# Mutating a nanobody against LSm4

The target is U6 snRNA-associated Sm-like protein LSm4, from Mesangiospermae.

Target sequence: MLPLSLLKTAQGHPMLVELKNGETYNGHLVNCDTWMNIHLREVICTSKDGDKFWRMPECYIRGNTIKYLRVPDEVIDKVQEETSKSRSGLS

Starting nanobody, numbered sequentially along the chain: QVQLQESGGGLVAAGGSLRLSCAASGNLSRLTTVGWYRQAPGKERELVASIYGDTRTDYADSVKGRFTISRDNAKNTVYLAMASLKPEDTAVYYCAALKLSVRRVSGLLISLTDYWGQGTQVTVSS

Every structure and binding effect described here is predicted by computation, not measured.

## 1. G35W + Y52L

This candidate is strongly disfavored by the calculation. In the baseline, Gly35 of the nanobody's CDR1 grazes target Trp35. Tyr52 of CDR2 rests against target Leu2, Leu4 and Thr34 and hydrogen-bonds to the Leu4 backbone. The mutant cannot be placed reliably on the target. Crowding at position 35, loss of the tyrosine, or both could be responsible.

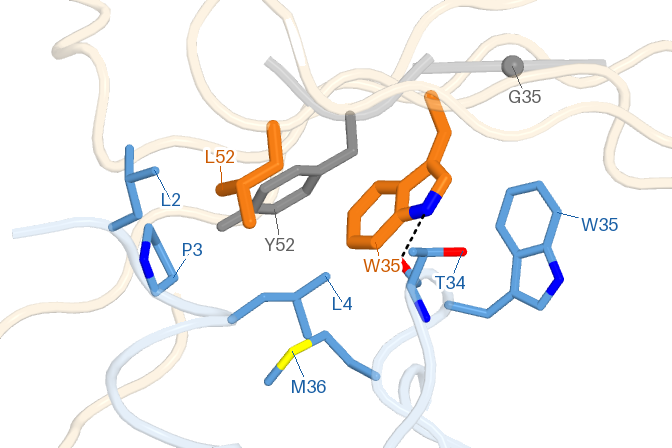
Y52L and G35W near target Leu2, Leu4, Thr34 and Trp35, with old side chains gray, new ones orange and target residues blue. Dashes in these pictures mark polar contacts in a single prediction; the description keeps to bonds found in a majority of the models.

## 2. G35A + R104K

The calculation strongly disfavors this pair, and again yields no dependable binding pose. Alanine adds only a methyl group beside target Trp35, while lysine keeps the charge of CDR3's Arg104, which lies against target Ile76. Position 35 may have very little room, though the lysine cannot be ruled out.

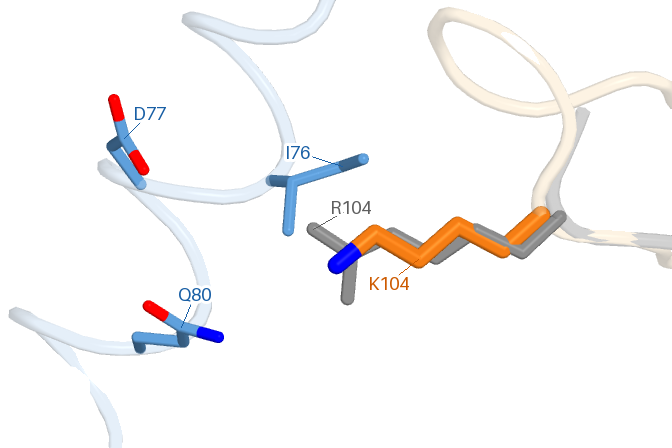
R104K beside target Ile76, Asp77 and Gln80.

## 3. V105P + G107D

These CDR3 mutations are strongly disfavored. Val105 and Gly107 originally make backbone hydrogen bonds to target Arg70 and Asp73, respectively. Asp107 forms a salt bridge with Arg70 instead, but Pro105 has no lasting contact. Nanobody Ser106 also loses its bond to Arg70, and Arg104 leaves Ile76 to sit near Arg70's like charge. The salt bridge apparently cannot pay for a disturbed loop.

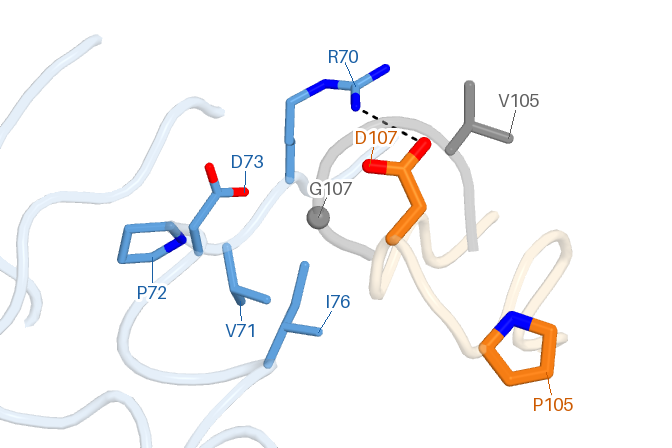
V105P and G107D near target Arg70, Asp73 and Ile76.

## 4. S111D + D114Y

Favored by the calculation, this CDR3 pair becomes the baseline. Asp114 had a salt bridge with target Lys20, whereas Tyr114 nestles against target Trp35, Gly63 and Asn64 and hydrogen-bonds to the Trp35 backbone. Asp111 only brushes target Lys67 and Tyr68, loosening serine's contact with Tyr68, and nanobody Tyr52 slips off Leu2. The new ring, which buries surface while offering a polar group, is the likelier source of the gain.

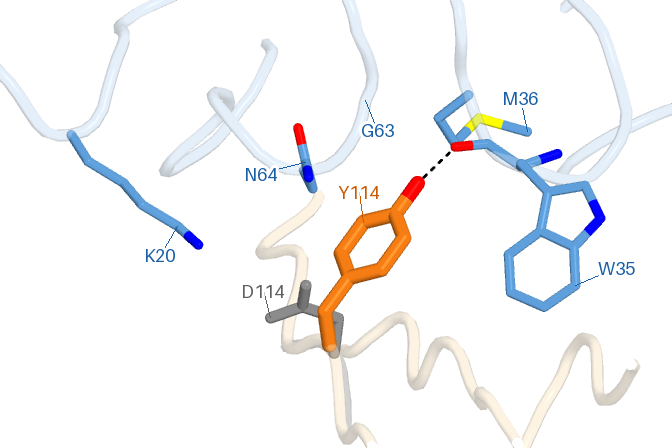
D114Y among target Lys20, Trp35, Gly63 and Asn64.

## 5. S106R + L109I

The calculation favors this candidate, and both mutations are carried forward. Ser106, only loosely touching target Arg70 and Asp73 in the current baseline, becomes an arginine with a backbone hydrogen bond to Arg70. Ile109 keeps leucine's contact with target Tyr68 and reaches Arg70 too, and nanobody Tyr52 regains Leu2. Isoleucine's branched side chain suits extended backbones, so it may help settle CDR3 along this target strand.

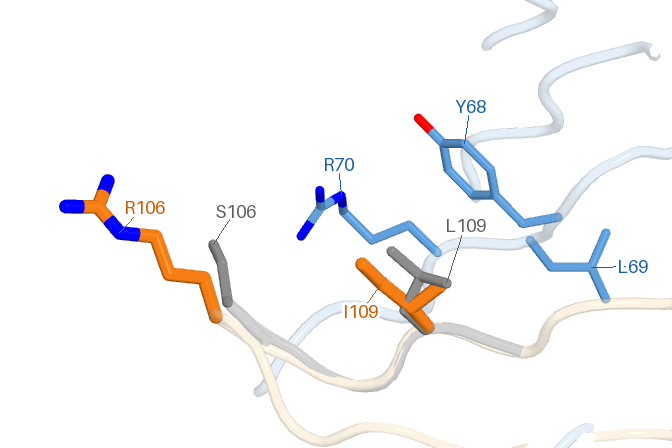
S106R and L109I alongside target Tyr68, Leu69 and Arg70.

## 6. Y52M + L112Y

This combination is strongly disfavored. Met52 stays against target Leu4 and Thr34 but loses Leu2 and the hydrogen bond to Leu4. In CDR3, Tyr112 retains leucine's contacts with target Met36, Ile66 and Leu69 and its backbone pairing with Lys67, adding Gly63 and a hydrogen bond to the Met36 backbone. Nanobody Arg104 loses Ile76. Since position 112 gives up nothing visible, the missing Tyr52 is the stronger suspect.

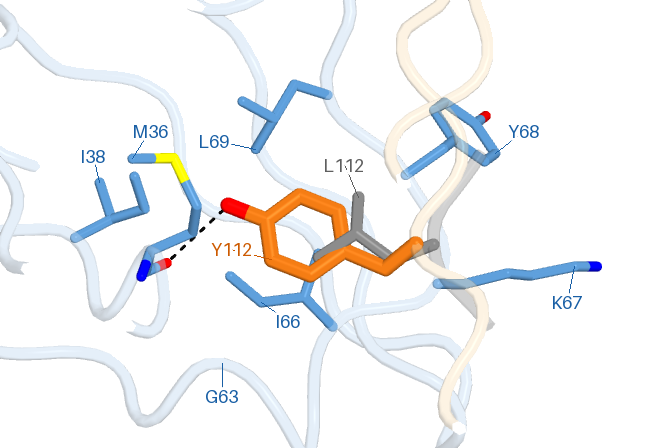
L112Y amid target Met36, Gly63, Ile66, Lys67 and Leu69.

## 7. S50V + Y52V + L112F

The calculation strongly disfavors this trio. Val50 in CDR2 touches target Trp35 as serine did, but the short Val52 reaches only Thr34. Phe112 keeps target Ile66, Leu69 and the Lys67 pairing while losing Met36. Nanobody Thr33 also comes away from Thr34 and Trp35, suggesting a loosened hold on that target loop despite new contacts elsewhere.

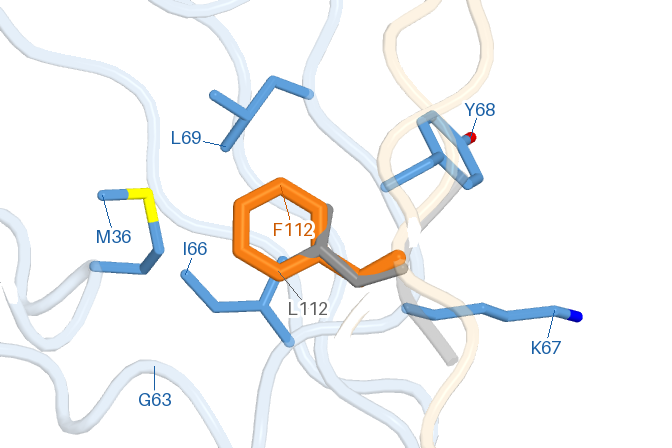
L112F near target Met36, Ile66, Lys67 and Leu69.

## 8. T33M + Y52G + Y114F

This candidate is strongly disfavored by the calculation. Met33 in CDR1 still lies against target Thr34 and Trp35 but lacks threonine's hydrogen bond to the Thr34 backbone. Gly52 makes no persistent contact. Phe114 covers the same residues as tyrosine, without the bond to the Trp35 backbone. Each mutation removes a hydroxyl and a hydrogen bond, so the cost may be shared.

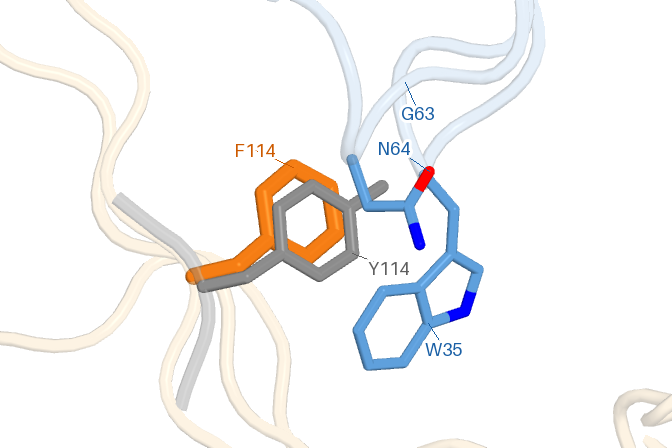
Y114F beside target Trp35, Gly63 and Asn64.

## 9. L100V + D111G

The calculation is essentially indifferent to this pair, so the baseline stands. Shortening Leu100 in CDR3 keeps target Pro3 within reach but gives up Met36, and nanobody Thr33 sits less snugly against Thr34. Gly111 skims target Lys67 and Tyr68, just as aspartate did. Asp111 therefore seems to contribute little, which supports Tyr114 as the useful half of candidate 4.

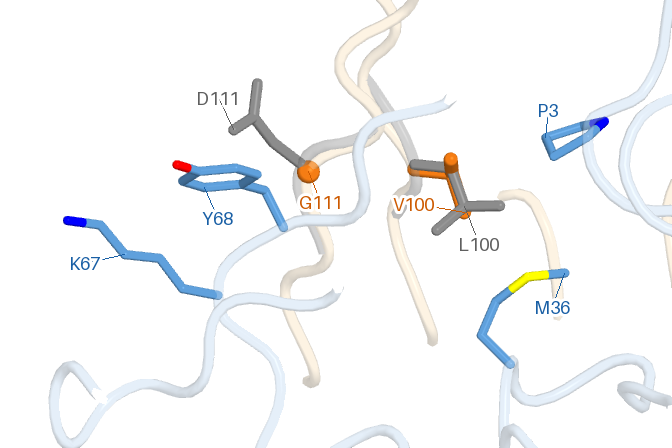
L100V and D111G with target Pro3, Met36, Lys67 and Tyr68.

## 10. R106K + G107N

This pair is neither favored nor disfavored and is not kept. Lys106 loses the backbone bond to target Arg70 and only grazes Asp73. Asn107 trades glycine's bond to Asp73 for contact with Arg70. Nearby in the nanobody, Val105 loses its Arg70 bond and Ile110 eases off Leu69, while Leu108 settles against Val71. This part of CDR3 appears able to exchange contacts at little net cost.

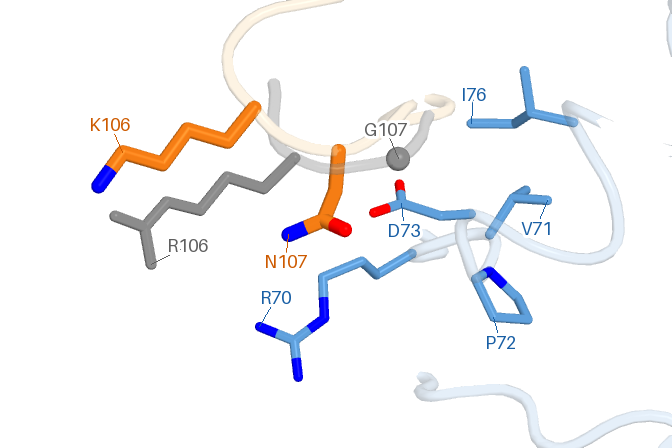
R106K and G107N near target Arg70, Val71 and Asp73.

## 11. T33Q + A97W

The calculation strongly disfavors these mutations. Gln33 preserves the bond to the target's Thr34 backbone and contact with Trp35, but fits less closely against Thr34. Ala97 in CDR3 grazed Trp35, while its bulky replacement finds no stable target contact. Nanobody Tyr52 loses Leu2 and its bond to Leu4, and Tyr114 switches its bond from Trp35 to Gly63. The added bulk may displace these neighbors.

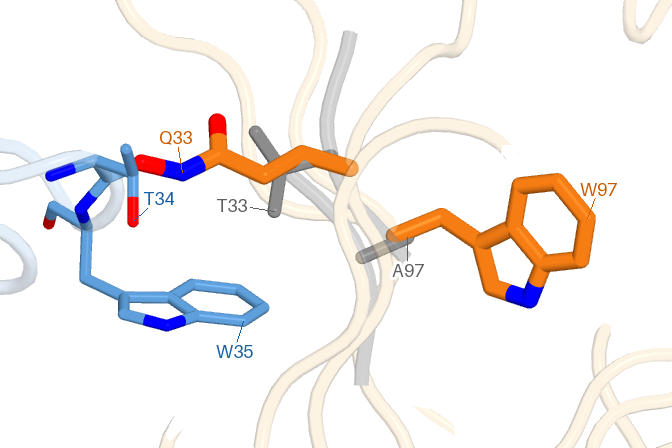
T33Q and A97W near target Thr34 and Trp35.

## 12. G35T + L108F + I110L

This trio is strongly disfavored, with no trustworthy pose predicted. In the baseline, Leu108 touches target Leu6 and Ile76, and Ile110 touches Leu7 and Leu69. Their backbones pair with Val71 and Leu69, respectively. Reshaping these side chains could spoil the fit, but this is also another replacement of nanobody Gly35, the change shared by every candidate that has lost its pose.

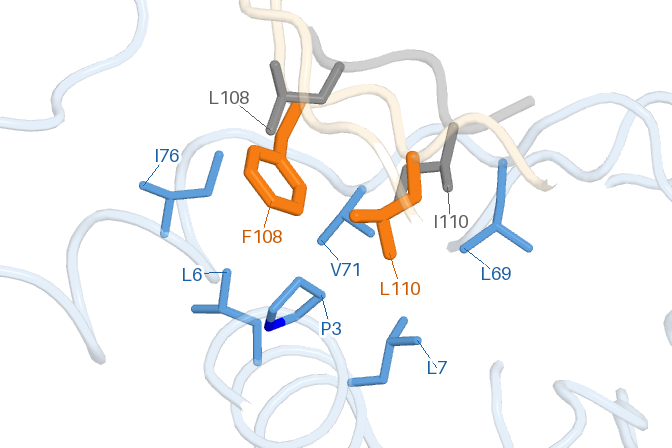
L108F and I110L among target Leu6, Leu7, Leu69, Val71 and Ile76.

## 13. G107N + L108P

The calculation rates this candidate level with the baseline, which stays. Asn107 keeps the backbone bond to target Asp73. Pro108 retains a backbone bond with Val71 and lies against Val71 and Ile76, though no longer Leu6. Nanobody Arg104 leaves Ile76, and Val105 and Arg106 lose their bonds to Arg70. The contacts do not explain why these losses cost so little.

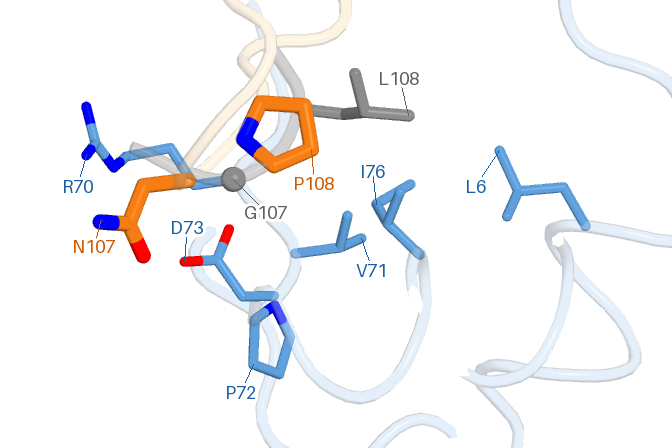
G107N and L108P near target Leu6, Arg70, Val71, Asp73 and Ile76.

## 14. Y52M + I109S

This pair is strongly disfavored by the calculation. Met52 touches target Pro3, Leu4 and Thr34, again missing Leu2 and the bond to Leu4. Small, polar Ser109 only skims the strand where isoleucine covered target Tyr68 and Arg70, and nanobody Val105 and Arg106 lose their Arg70 bonds. Separate parts of the interface thus seem to weaken together.

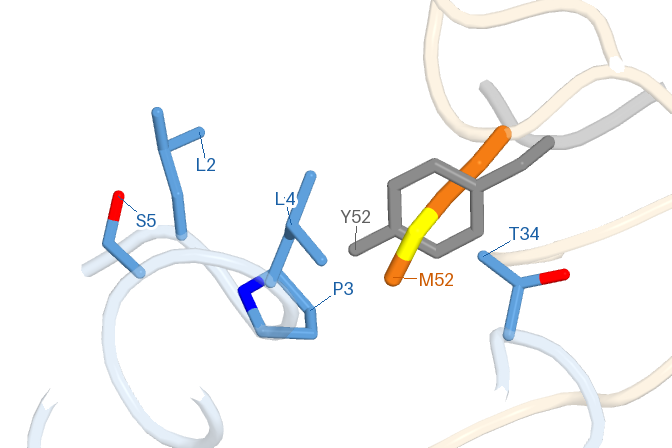
Y52M beside target Leu2, Pro3, Leu4 and Thr34.

## 15. S50N + L112G

The calculation shows no real preference here, and neither mutation is retained. Gly112 gives up leucine's contacts with target Ile66 and Leu69 and its pairing with Lys67, and hardly reaches Met36, which nanobody Leu98 also loses. However, Asn50 stays against target Trp35 and adds a hydrogen bond to Thr34, while nanobody Tyr52 and Arg56 gain bonds to Ser5. Gains in CDR2 may offset the losses in CDR3.

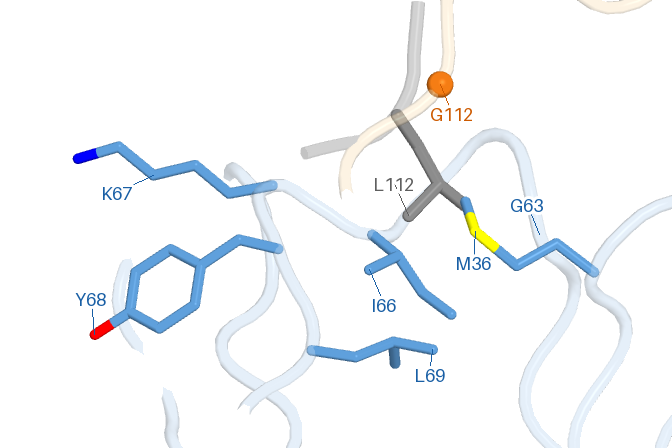
L112G near target Met36, Ile66, Lys67 and Leu69.

## 16. D58E + L100F + R106G

These mutations are disfavored by the calculation. Glu58 in CDR2 remains as marginal to target Thr34 as aspartate was, and Phe100 touches Pro3 and Met36 as leucine did. Gly106 loses the backbone bond to target Arg70. That bond also vanished in neutral candidates, so its loss alone is a poor explanation. Glycine's flexibility or phenylalanine's bulk might contribute.

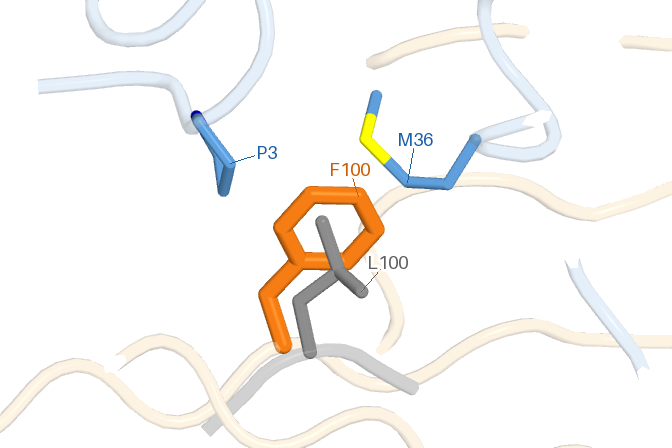
L100F beside target Pro3 and Met36.

## 17. T32V + L100V + V102I

The calculation favors this trio, and all three mutations are kept. Thr32 in CDR1 had no consistent contact, but Val32 meets target Pro3. Val100 also touches Pro3 while giving up Met36, and Ile102 just reaches Leu6, where valine had no steady partner. Nanobody Leu108 gains Val71, Ile110 gains Leu6 and Tyr114 adds a bond to the Gly63 backbone, although Thr33 loosens against Thr34. L100V was part of a neutral pair earlier, so the nonpolar additions at 32 and 102 plausibly drive the gain.

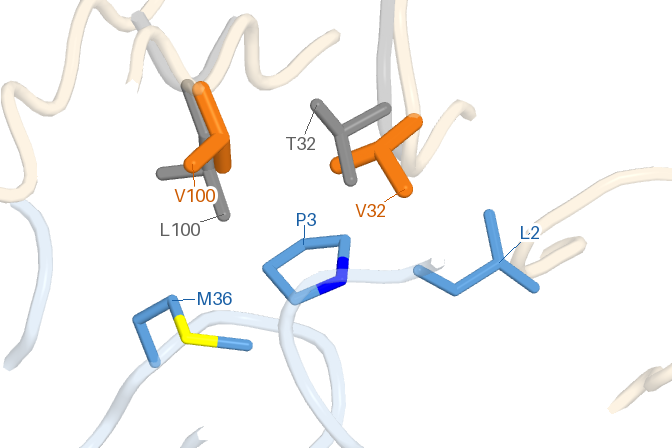
T32V and L100V near target Leu2, Pro3 and Met36.

## What the predictions favor against LSm4

Candidate 17 is the best design overall. It carries T32V + L100V + V102I + S106R + L109I + S111D + D114Y, has a confidently predicted interface, and is strongly favored over the starting nanobody.

Final sequence: QVQLQESGGGLVAAGGSLRLSCAASGNLSRLVTVGWYRQAPGKERELVASIYGDTRTDYADSVKGRFTISRDNAKNTVYLAMASLKPEDTAVYYCAALKVSIRRVRGLIIDLTYYWGQGTQVTVSS

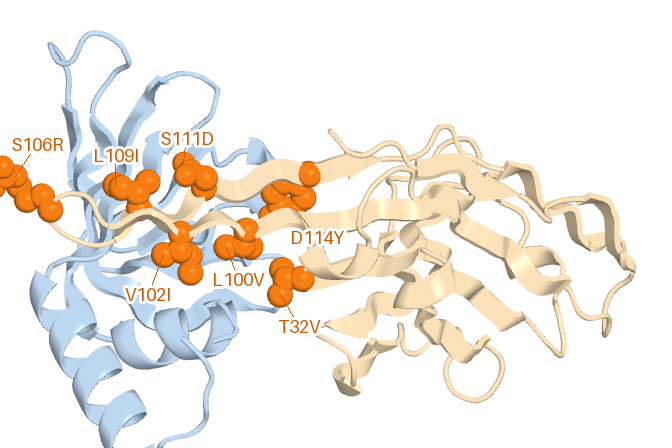
The final complex, with the target pale blue, the nanobody pale orange and side chains that differ from the start as orange spheres.

The predictions favor enclosing target Trp35. Nanobody Thr33, framework Tyr37 and Leu47, Ser50, Ala96, Leu98 and Tyr114 all surround it. Position 114 appears to suit an aromatic ring that can hydrogen-bond better than an acid paired with target Lys20.

Near the target's N-terminus, they favor Tyr52 against Leu2, Leu4 and Thr34, and compact nonpolar side chains at nanobody positions 32 and 100 against Pro3. Along the target strand from Lys67 to Val71, they favor CDR3 backbone pairing supported by aliphatic residues at 108, 109, 110 and 112. There is some latitude: Asn107, Pro108, Gly111 and Gly112 each appear in neutral combinations.

The changes to avoid are replacements of nanobody Gly35 or Tyr52, since every candidate containing one is strongly disfavored. Bulk at 97, serine at 109 and proline at 105 with aspartate at 107 also warrant caution. No mutation is tested alone, so these preferences remain inferences from combinations.